Recognition of a MerR-type protein by a nanobody

A surface that mixes charged side chains with small nonpolar ones and exposed backbone poses a chemical problem: a binder must pair the charges and cover the nonpolar patches without stranding polar groups away from water. The site studied here, formed by helices, loops and short stretches of strand, belonged to an HTH merR-type domain-containing protein from Actinomycetota. All structures and binding effects described were computed with a structure prediction model, and none was measured in the laboratory.

Target sequence: MTAPRYVLARRPEMQLDVFARRCGLHPDMVRRLVALGLLACSRDAGGQPMFEPSALATVARIQRLRRGLGLNYAAIGLVLDLLDRIDELESASRRRRTSLWTSTS

Starting nanobody: EVQLQESGGGLVQAGGSLRLSCAASGRTDRIAGIGWFRQAPGKEREFVAEIQLFRGNTYYADSVKGRFTISRDNAKNTVYLQMNSLKPEDTAVYYCAAITIESGGFAYWGQGTQVTVSS

The two are predicted to dock like this:
């Protein structure tokens, strides 16, 4: 077996099992978040999911939306789309983006 | 079970265009995403593109970004791969594959359609 490509390449992407442990989730739940479109990933040549460190924050946000607002996964998807769009617009203006939830902590 | 059927392959000159279709049937209510892979003779199958059906997110291999577009129609059972600016290195058998919510990975595969790009 060869070493995982991401270990030898240029980016600190995580394979599914490593990422799931970092999130405190079963790998099947991570796969379901990807399948539902709630969690973005890249794919290696074989189609296996690879995750950047920023995806950890996305999982944490999903969990806060579920626990804090009681949203179902469809509603979480809408909220994440809106937050992504806001981030894109604010990145174009070069303004630092705070999480919508940090204003109430 | 999920069944997938590709169509639209053929012979095309370099620089030309083709549109592939992937029709899904069977238990399509479990499909969360449809992707395209390709396999050239003597090479490993490689990822090309994916569309996630729940939210419409799309992903592309670097080698096809800007040339290929994955989409679906409103019926939700057919996914298209629009291939523009084709190159001889795009020559391969193209497979569509489905992700289900239960599998979380590409678990169902079509039989493939040949795409040949001549110079």
């Amino acid at each position: 077996m060869t070493a995982p490509r991401y270990v030898l390449a240029r980016r600190p992407e995580m394979q599914l099992d490593v990422f799931a442990r970092r999130c405190g989730l079963h790998p099947d739940m991570v796969r379901r978040l990807v399948a539902l479109g709630l969690l973005a990933c890249s794919r290696d040549a074989g189609g296996q999911p690879m995750f950047e460190p920023s995806a950890l924050a996305t999982v944490a946000r999903i969990q806060r939306l579920r626990r804090g607002l009681g949203l179902n996964y469809a509603a979480i998807g809408l909220v994440l789309d809106l937050l992504d769009r806001i981030d894109e617009l604010e990145s174009a203006s070069r303004r630092r983006r705070t999480s919508l939830w940090t204003s109430t902590s | 079970e999920v069944q997938l059927q590709e169509s639209g392959g053929g012979l095309v000159q370099a620089g030309g265009s083709l549109r592939l279709s992937c029709a899904a049937s069977g238990r399509t209510d479990r499909i969360a995403g449809i992707g395209w892979f390709r396999q050239a003779p003597g090479k490993e199958r490689e990822f090309v593109a994916e569309i996630q059906l729940f939210r419409g997110n799309t992903y592309y291999a670097d080698s096809v970004k800007g040339r290929f577009t994955i989409s679906r129609d409103n019926a939700k059972n057919t996914v298209y791969l629009q291939m523009n600016s084709l190159k001889p290195e795009d020559t391969a058998v193209y497979y569509c594959a489905a992700i289900t919510i239960e599998s979380g990975g590409f678990a169902y595969w079509g039989q493939g359609t040949q795409v040949t790009v001549s110079s």

Numbering is sequential along each chain, without an antibody numbering scheme, and residues are the nanobody's unless assigned to the target. Each mutant was made from, and compared with, the best design so far, called the template.

1. F106L replaced a CDR3 phenylalanine that grazed target Arg43 and Gly47. Computed binding went down, and the mutant had no reliable docking position. The broad aromatic ring may have supported this edge of the interface better than leucine could.

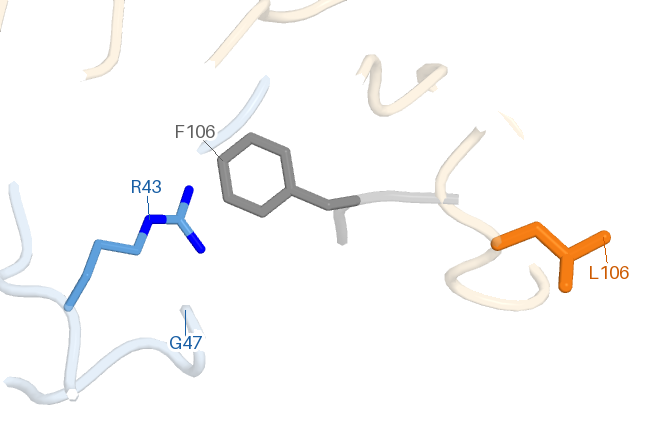
F106L, overlaid on the template's pose near target Arg43 and Gly47, with the old side chain gray, the new one orange and target residues blue. Here and below, any dashes link polar atoms that lie close in one sampled model; only those that persist from model to model count as bonds in the text.

2. E50D, F54R and R55M altered CDR2. Glu50 had formed a salt bridge with target Arg43, and Phe54 had packed against target Leu36 and Ala74. Arg55 had paired with target Asp81 and hydrogen-bonded to the backbone of target Gly37 and Gly77. Predicted affinity decreased, and no dependable pose emerged. Shortening one salt-bridge partner, removing another and putting charge on a nonpolar patch could each have contributed.

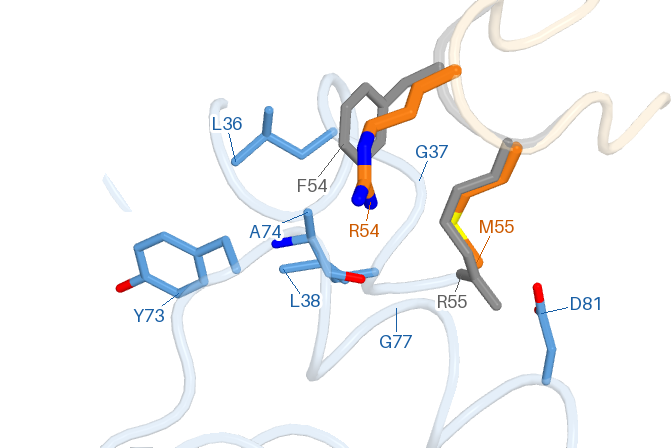
R55M and F54R, overlaid on the template's pose near target Leu36, Gly37, Ala74, Gly77 and Asp81.

3. G105R added a long, basic side chain to CDR3, where glycine had only brushed target Arg31. Computed binding went up sharply, and this mutant became the template. Arg105 formed a salt bridge with target Asp28 and lay against target Arg31. The new ion pair and packing apparently outweighed repulsion between the two arginines.

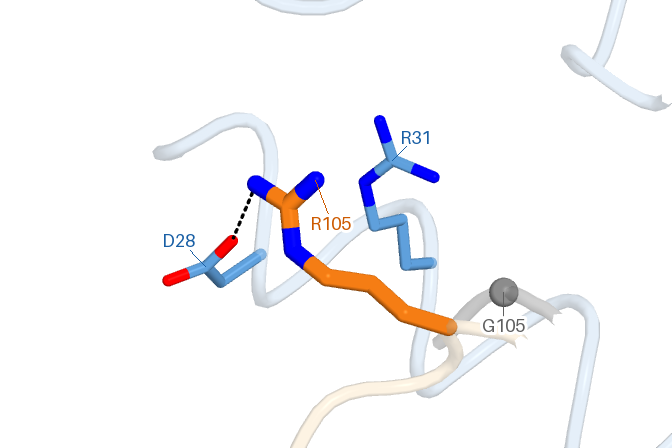
G105R with target Asp28 and Arg31.

4. E50S, F54N and Y59F changed the partner of target Arg43, the ring against target Leu36, and a CDR2 tyrosine lightly touching target Leu39, Ala40 and Cys41. A large decrease in predicted affinity followed, with no trustworthy pose. Serine could not preserve the salt bridge, a plausible cost, although no substitution was tested separately.

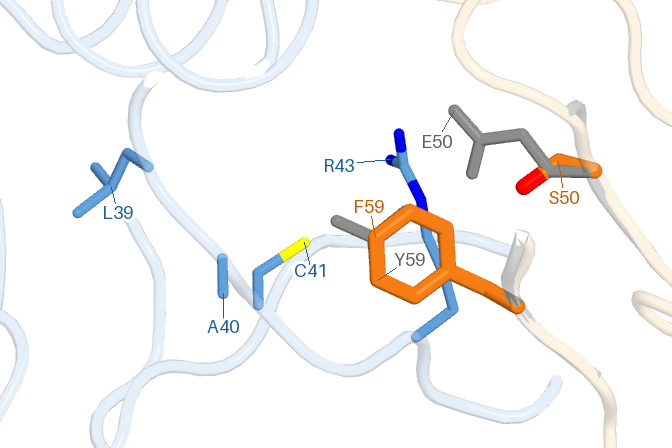
Y59F and E50S, overlaid on the template's pose near target Leu39, Ala40, Cys41 and Arg43.

5. A32V enlarged a CDR1 alanine packed against target Ala35, while S103D replaced a CDR3 serine skimming target Asp28 and Arg31. Computed binding went down. Val32 kept its contact and Asp103 just reached target Arg31, but Arg105 lost its salt bridge. Either the added bulk or an acid near target Asp28 may have displaced CDR3.

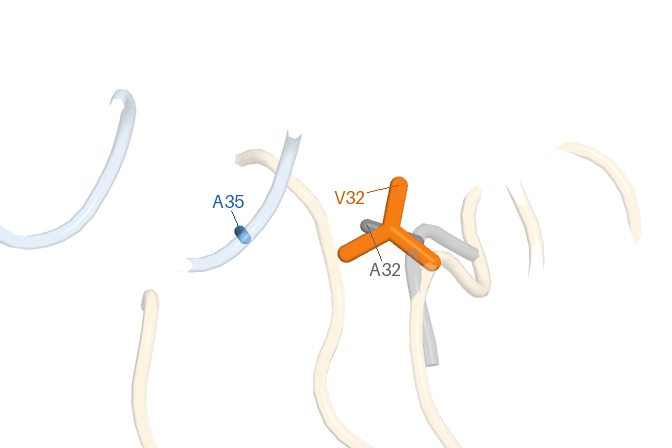
A32V with target Ala35.

6. E50Q and R105W removed the charges paired with target Arg43 and Asp28, and G104Q replaced a glycine grazing target Arg31, Arg32 and Ala35. Predicted affinity decreased steeply, and the model could not place the nanobody with confidence. Losing both ion pairs was a likely cause, though crowding at position 104 was also possible.

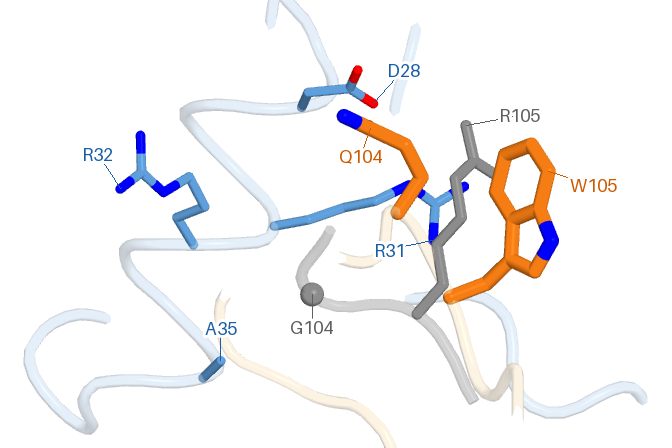
R105W and G104Q, overlaid on the template's pose near target Asp28, Arg31, Arg32 and Ala35.

7. A32S, R55Q and S103Y changed the alanine against target Ala35, the arginine spanning target Gly37, Gly77 and Asp81, and the serine near target Asp28 and Arg31. Computed binding went far down. Ser32 gained a hydrogen bond to the backbone of target Ala35, and Tyr103 hardly touched the target. Gln55 retained only packing against target Gly37, while Gln52 lost its hydrogen bond to the backbone of target Val34. Weakened anchoring of CDR2 probably contributed.

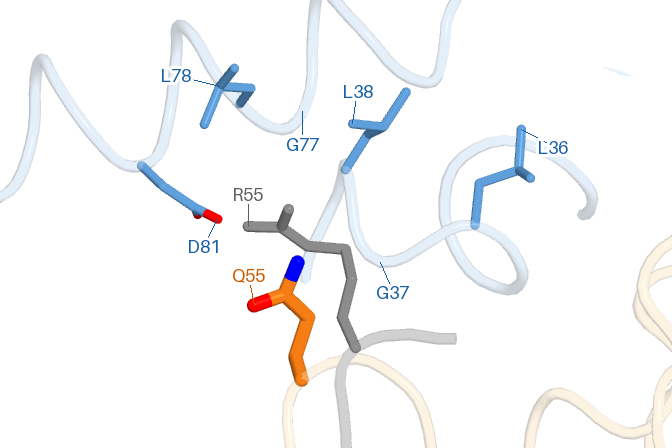
R55Q with target Gly37, Gly77 and Asp81.

8. F54T replaced the ring against target Leu36, and S103N the serine beside target Asp28 and Arg31. Predicted affinity was essentially unchanged, so the template was kept. Thr54 still packed against target Leu36 and hydrogen-bonded to the backbone of target Ala35. Ile101 also reached target Leu36, while Asn103 remained peripheral. An aromatic ring thus seemed dispensable at position 54.

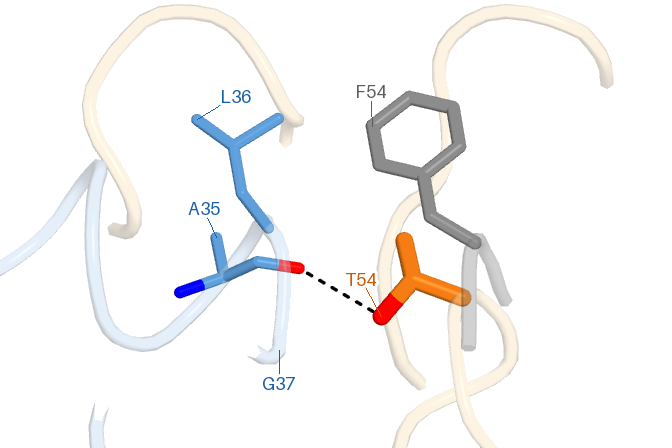
F54T with target Ala35, Leu36 and Gly37.

9. F54I exchanged the same ring on target Leu36 for a branched chain, and I101L reshaped a CDR3 residue in faint contact with target Arg32. Predicted affinity increased, and both substitutions entered the template. Ile54 and Leu101 both packed against target Leu36, suggesting that the pair covered this nonpolar side chain more effectively.

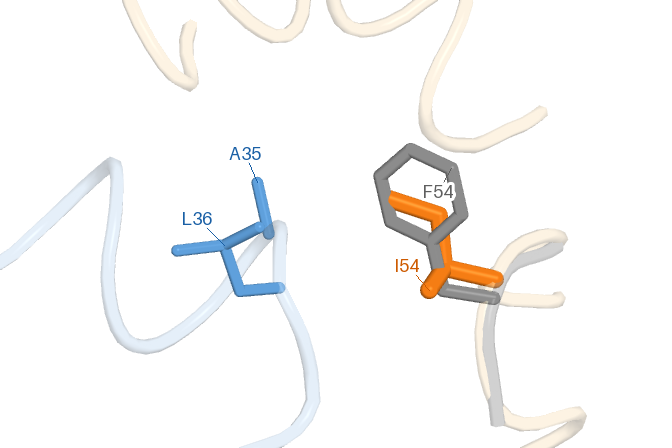
F54I with target Ala35 and Leu36.

10. Q52N shortened the CDR2 glutamine bonded to the backbone of target Val34, N57L replaced an asparagine brushing target Gly37, and F106W enlarged the ring now resting on target Arg43. Computed binding held level, and none was retained. Asn52 bonded to the backbone of target Ala35 instead, Leu57 packed against target Gly37, and Trp106 added a hydrogen bond to the backbone of target Gly47. These contacts did not explain the lack of gain.

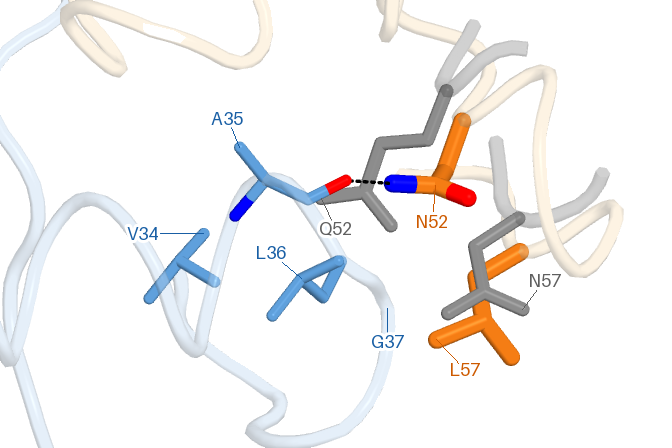
Q52N and N57L with target Val34, Ala35, Leu36 and Gly37.

11. A32I and I54L altered the residues packed against target Ala35 and Leu36, respectively. Predicted affinity decreased greatly, leaving no credible pose. Both new side chains were nonpolar, so shape was the likelier problem.

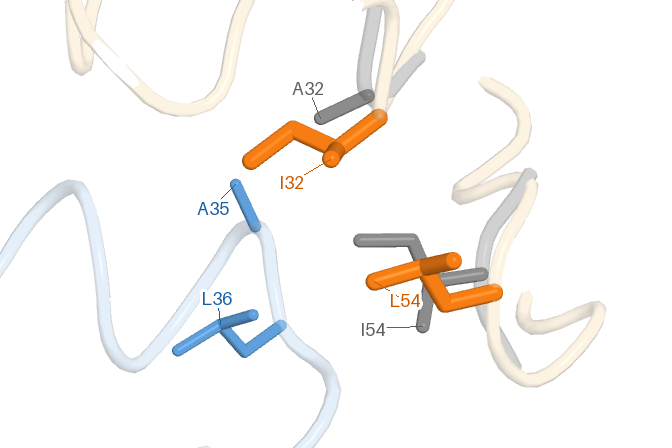
A32I and I54L, overlaid near target Ala35 and Leu36.

12. A32F enlarged the alanine against target Ala35, L101Q replaced the leucine on target Leu36, and E102Y changed a CDR3 residue that had made a backbone hydrogen bond with target Arg32. Computed binding went down heavily. Phe32 covered target Ala35 and Leu36, and Glu50 packed against target Arg43, but neither Gln101 nor Tyr102 held a stable contact. The bulky ring or the polar glutamine may have dislodged this part of CDR3.

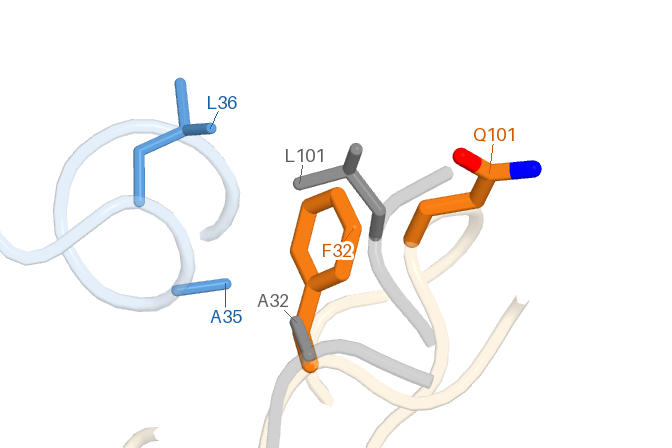
A32F and L101Q with target Ala35 and Leu36.

13. Q52N and F106W again changed the residues contacting target Val34 and Arg43, this time with T58L at a CDR2 position lacking any lasting target contact. Computed binding went up, and all three joined the template. Asn52 bonded to the backbone of target Ala35, Trp106 packed against target Gly47 and bonded to its backbone, and Arg55 gained packing against target Leu38. Leu58 still made no stable contact, so any effect it had was presumably indirect. The difference from mutant 10 could have reflected either adding Leu58 or keeping Asn57.

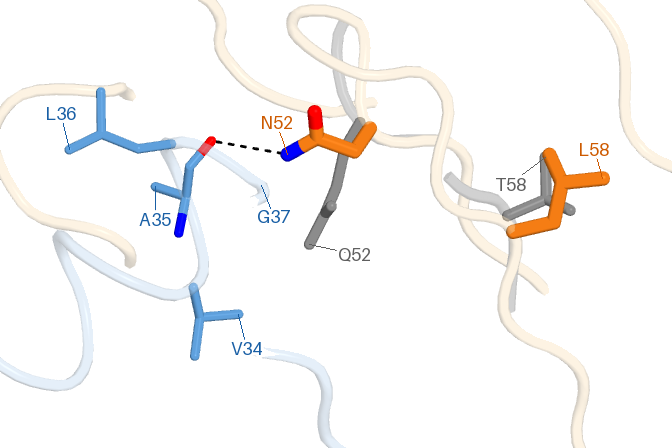
Q52N and T58L with target Val34, Ala35, Leu36 and Gly37.

14. A32I alone replaced the alanine against target Ala35. Predicted affinity decreased sharply, and no reliable pose was found. The close approach to the target helix probably left too little room for isoleucine. This substitution could also have accounted for mutant 11, leaving the effect of I54L unresolved.

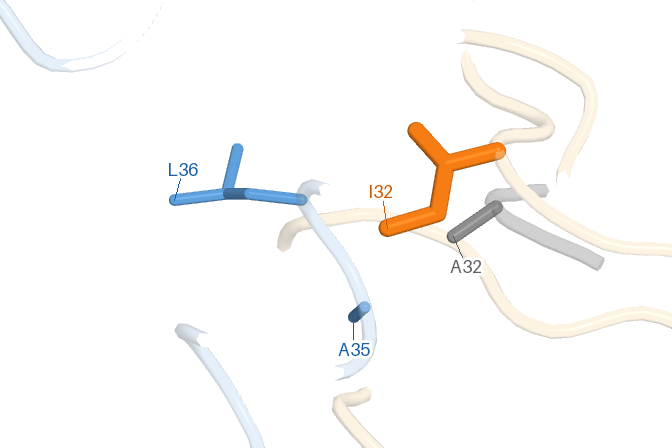
A32I, overlaid near target Ala35 and Leu36.

15. I99L changed a CDR3 residue grazing target Ala35 and Arg43, while A107D placed an acid at a CDR3 position with no persistent contact. Computed binding stayed about the same, and the template stood. Leu99 packed against target Ala35 and Trp106 against target Arg43, evidently without net benefit, while Asp107 stayed clear of the target.

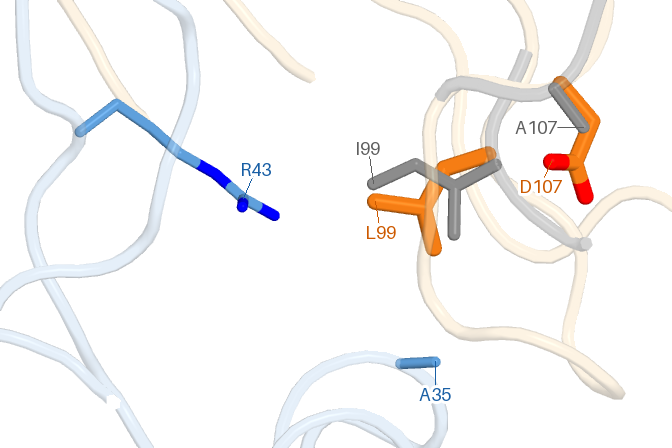
I99L and A107D with target Ala35 and Arg43.

16. A107D was then made alone, at the same noncontacting alanine. Predicted affinity showed no appreciable change, and the substitution was not kept. Arg55 gained a hydrogen bond to the backbone of target Gly77, but Asp107 again found no partner, which probably explained why its charge mattered little.

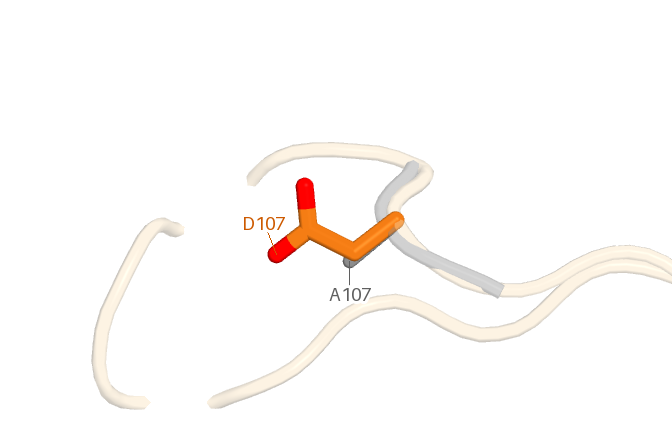
A107D, with no target residue close enough to be drawn.

17. R55E reversed the charge of the residue that paired with target Asp81 and lay across target Gly37, Leu38 and Gly77. G104N replaced the glycine brushing target Arg31 and Ala35. Computed binding went down markedly, with no dependable pose. Repulsion between Glu55 and target Asp81 was a likely cause, although the loss of glycine may have added to it.

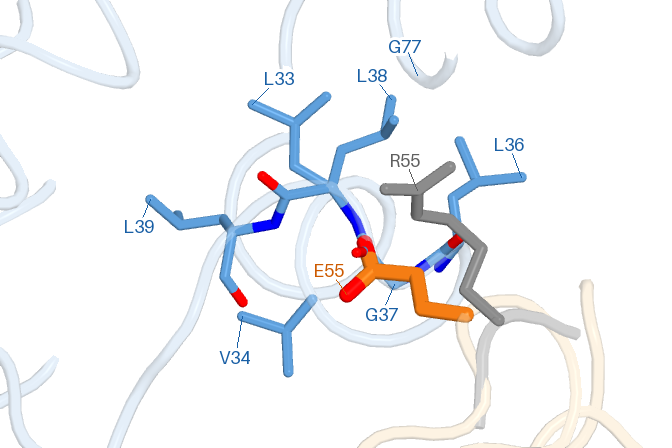
R55E, overlaid on the template's pose near target Gly37, Leu38 and Gly77.

The best design was mutant 13, carrying Q52N, F54I, T58L, I101L, G105R and F106W. Its interface was modelled with confidence, and its predicted affinity was far above that of the starting nanobody.

Final sequence: EVQLQESGGGLVQAGGSLRLSCAASGRTDRIAGIGWFRQAPGKEREFVAEINLIRGNLYYADSVKGRFTISRDNAKNTVYLQMNSLKPEDTAVYYCAAITLESGRWAYWGQGTQVTVSS

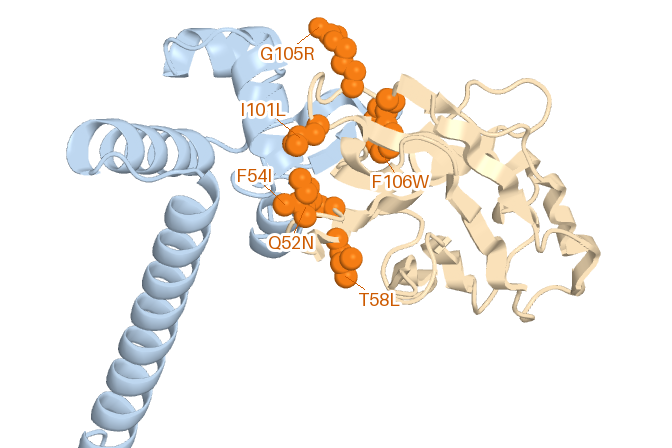
The final complex, with the target pale blue, the nanobody pale orange and side chains differing from the start shown as orange spheres.

The predictions favored a nonpolar core bordered by complementary charges. Arg105 paired with target Asp28 and gave the clearest individual gain, while Glu50 met target Arg43 and Arg55 met target Asp81. In the core, small Ala32 fitted against target Ala35, and aliphatic Ile54 and Leu101 covered target Leu36. Asn52, Arg55 and Trp106 hydrogen-bonded to exposed target backbone at Ala35, Gly37 and Gly47, respectively. Framework Phe37 and Phe47, never varied, packed against the target stretch from Arg43 to Gly47.

The predictions disfavored isoleucine at position 32 and leucine in place of the aromatic ring at 106. Mutants that otherwise replaced Ala32, altered any of the three salt-bridging residues or gave Gly104 a side chain also had lower computed binding, although these changes always came in combination. On this evidence, the modelled site called for keeping those charges, a small residue at 32, aliphatic cover for target Leu36 and an aromatic side chain at 106.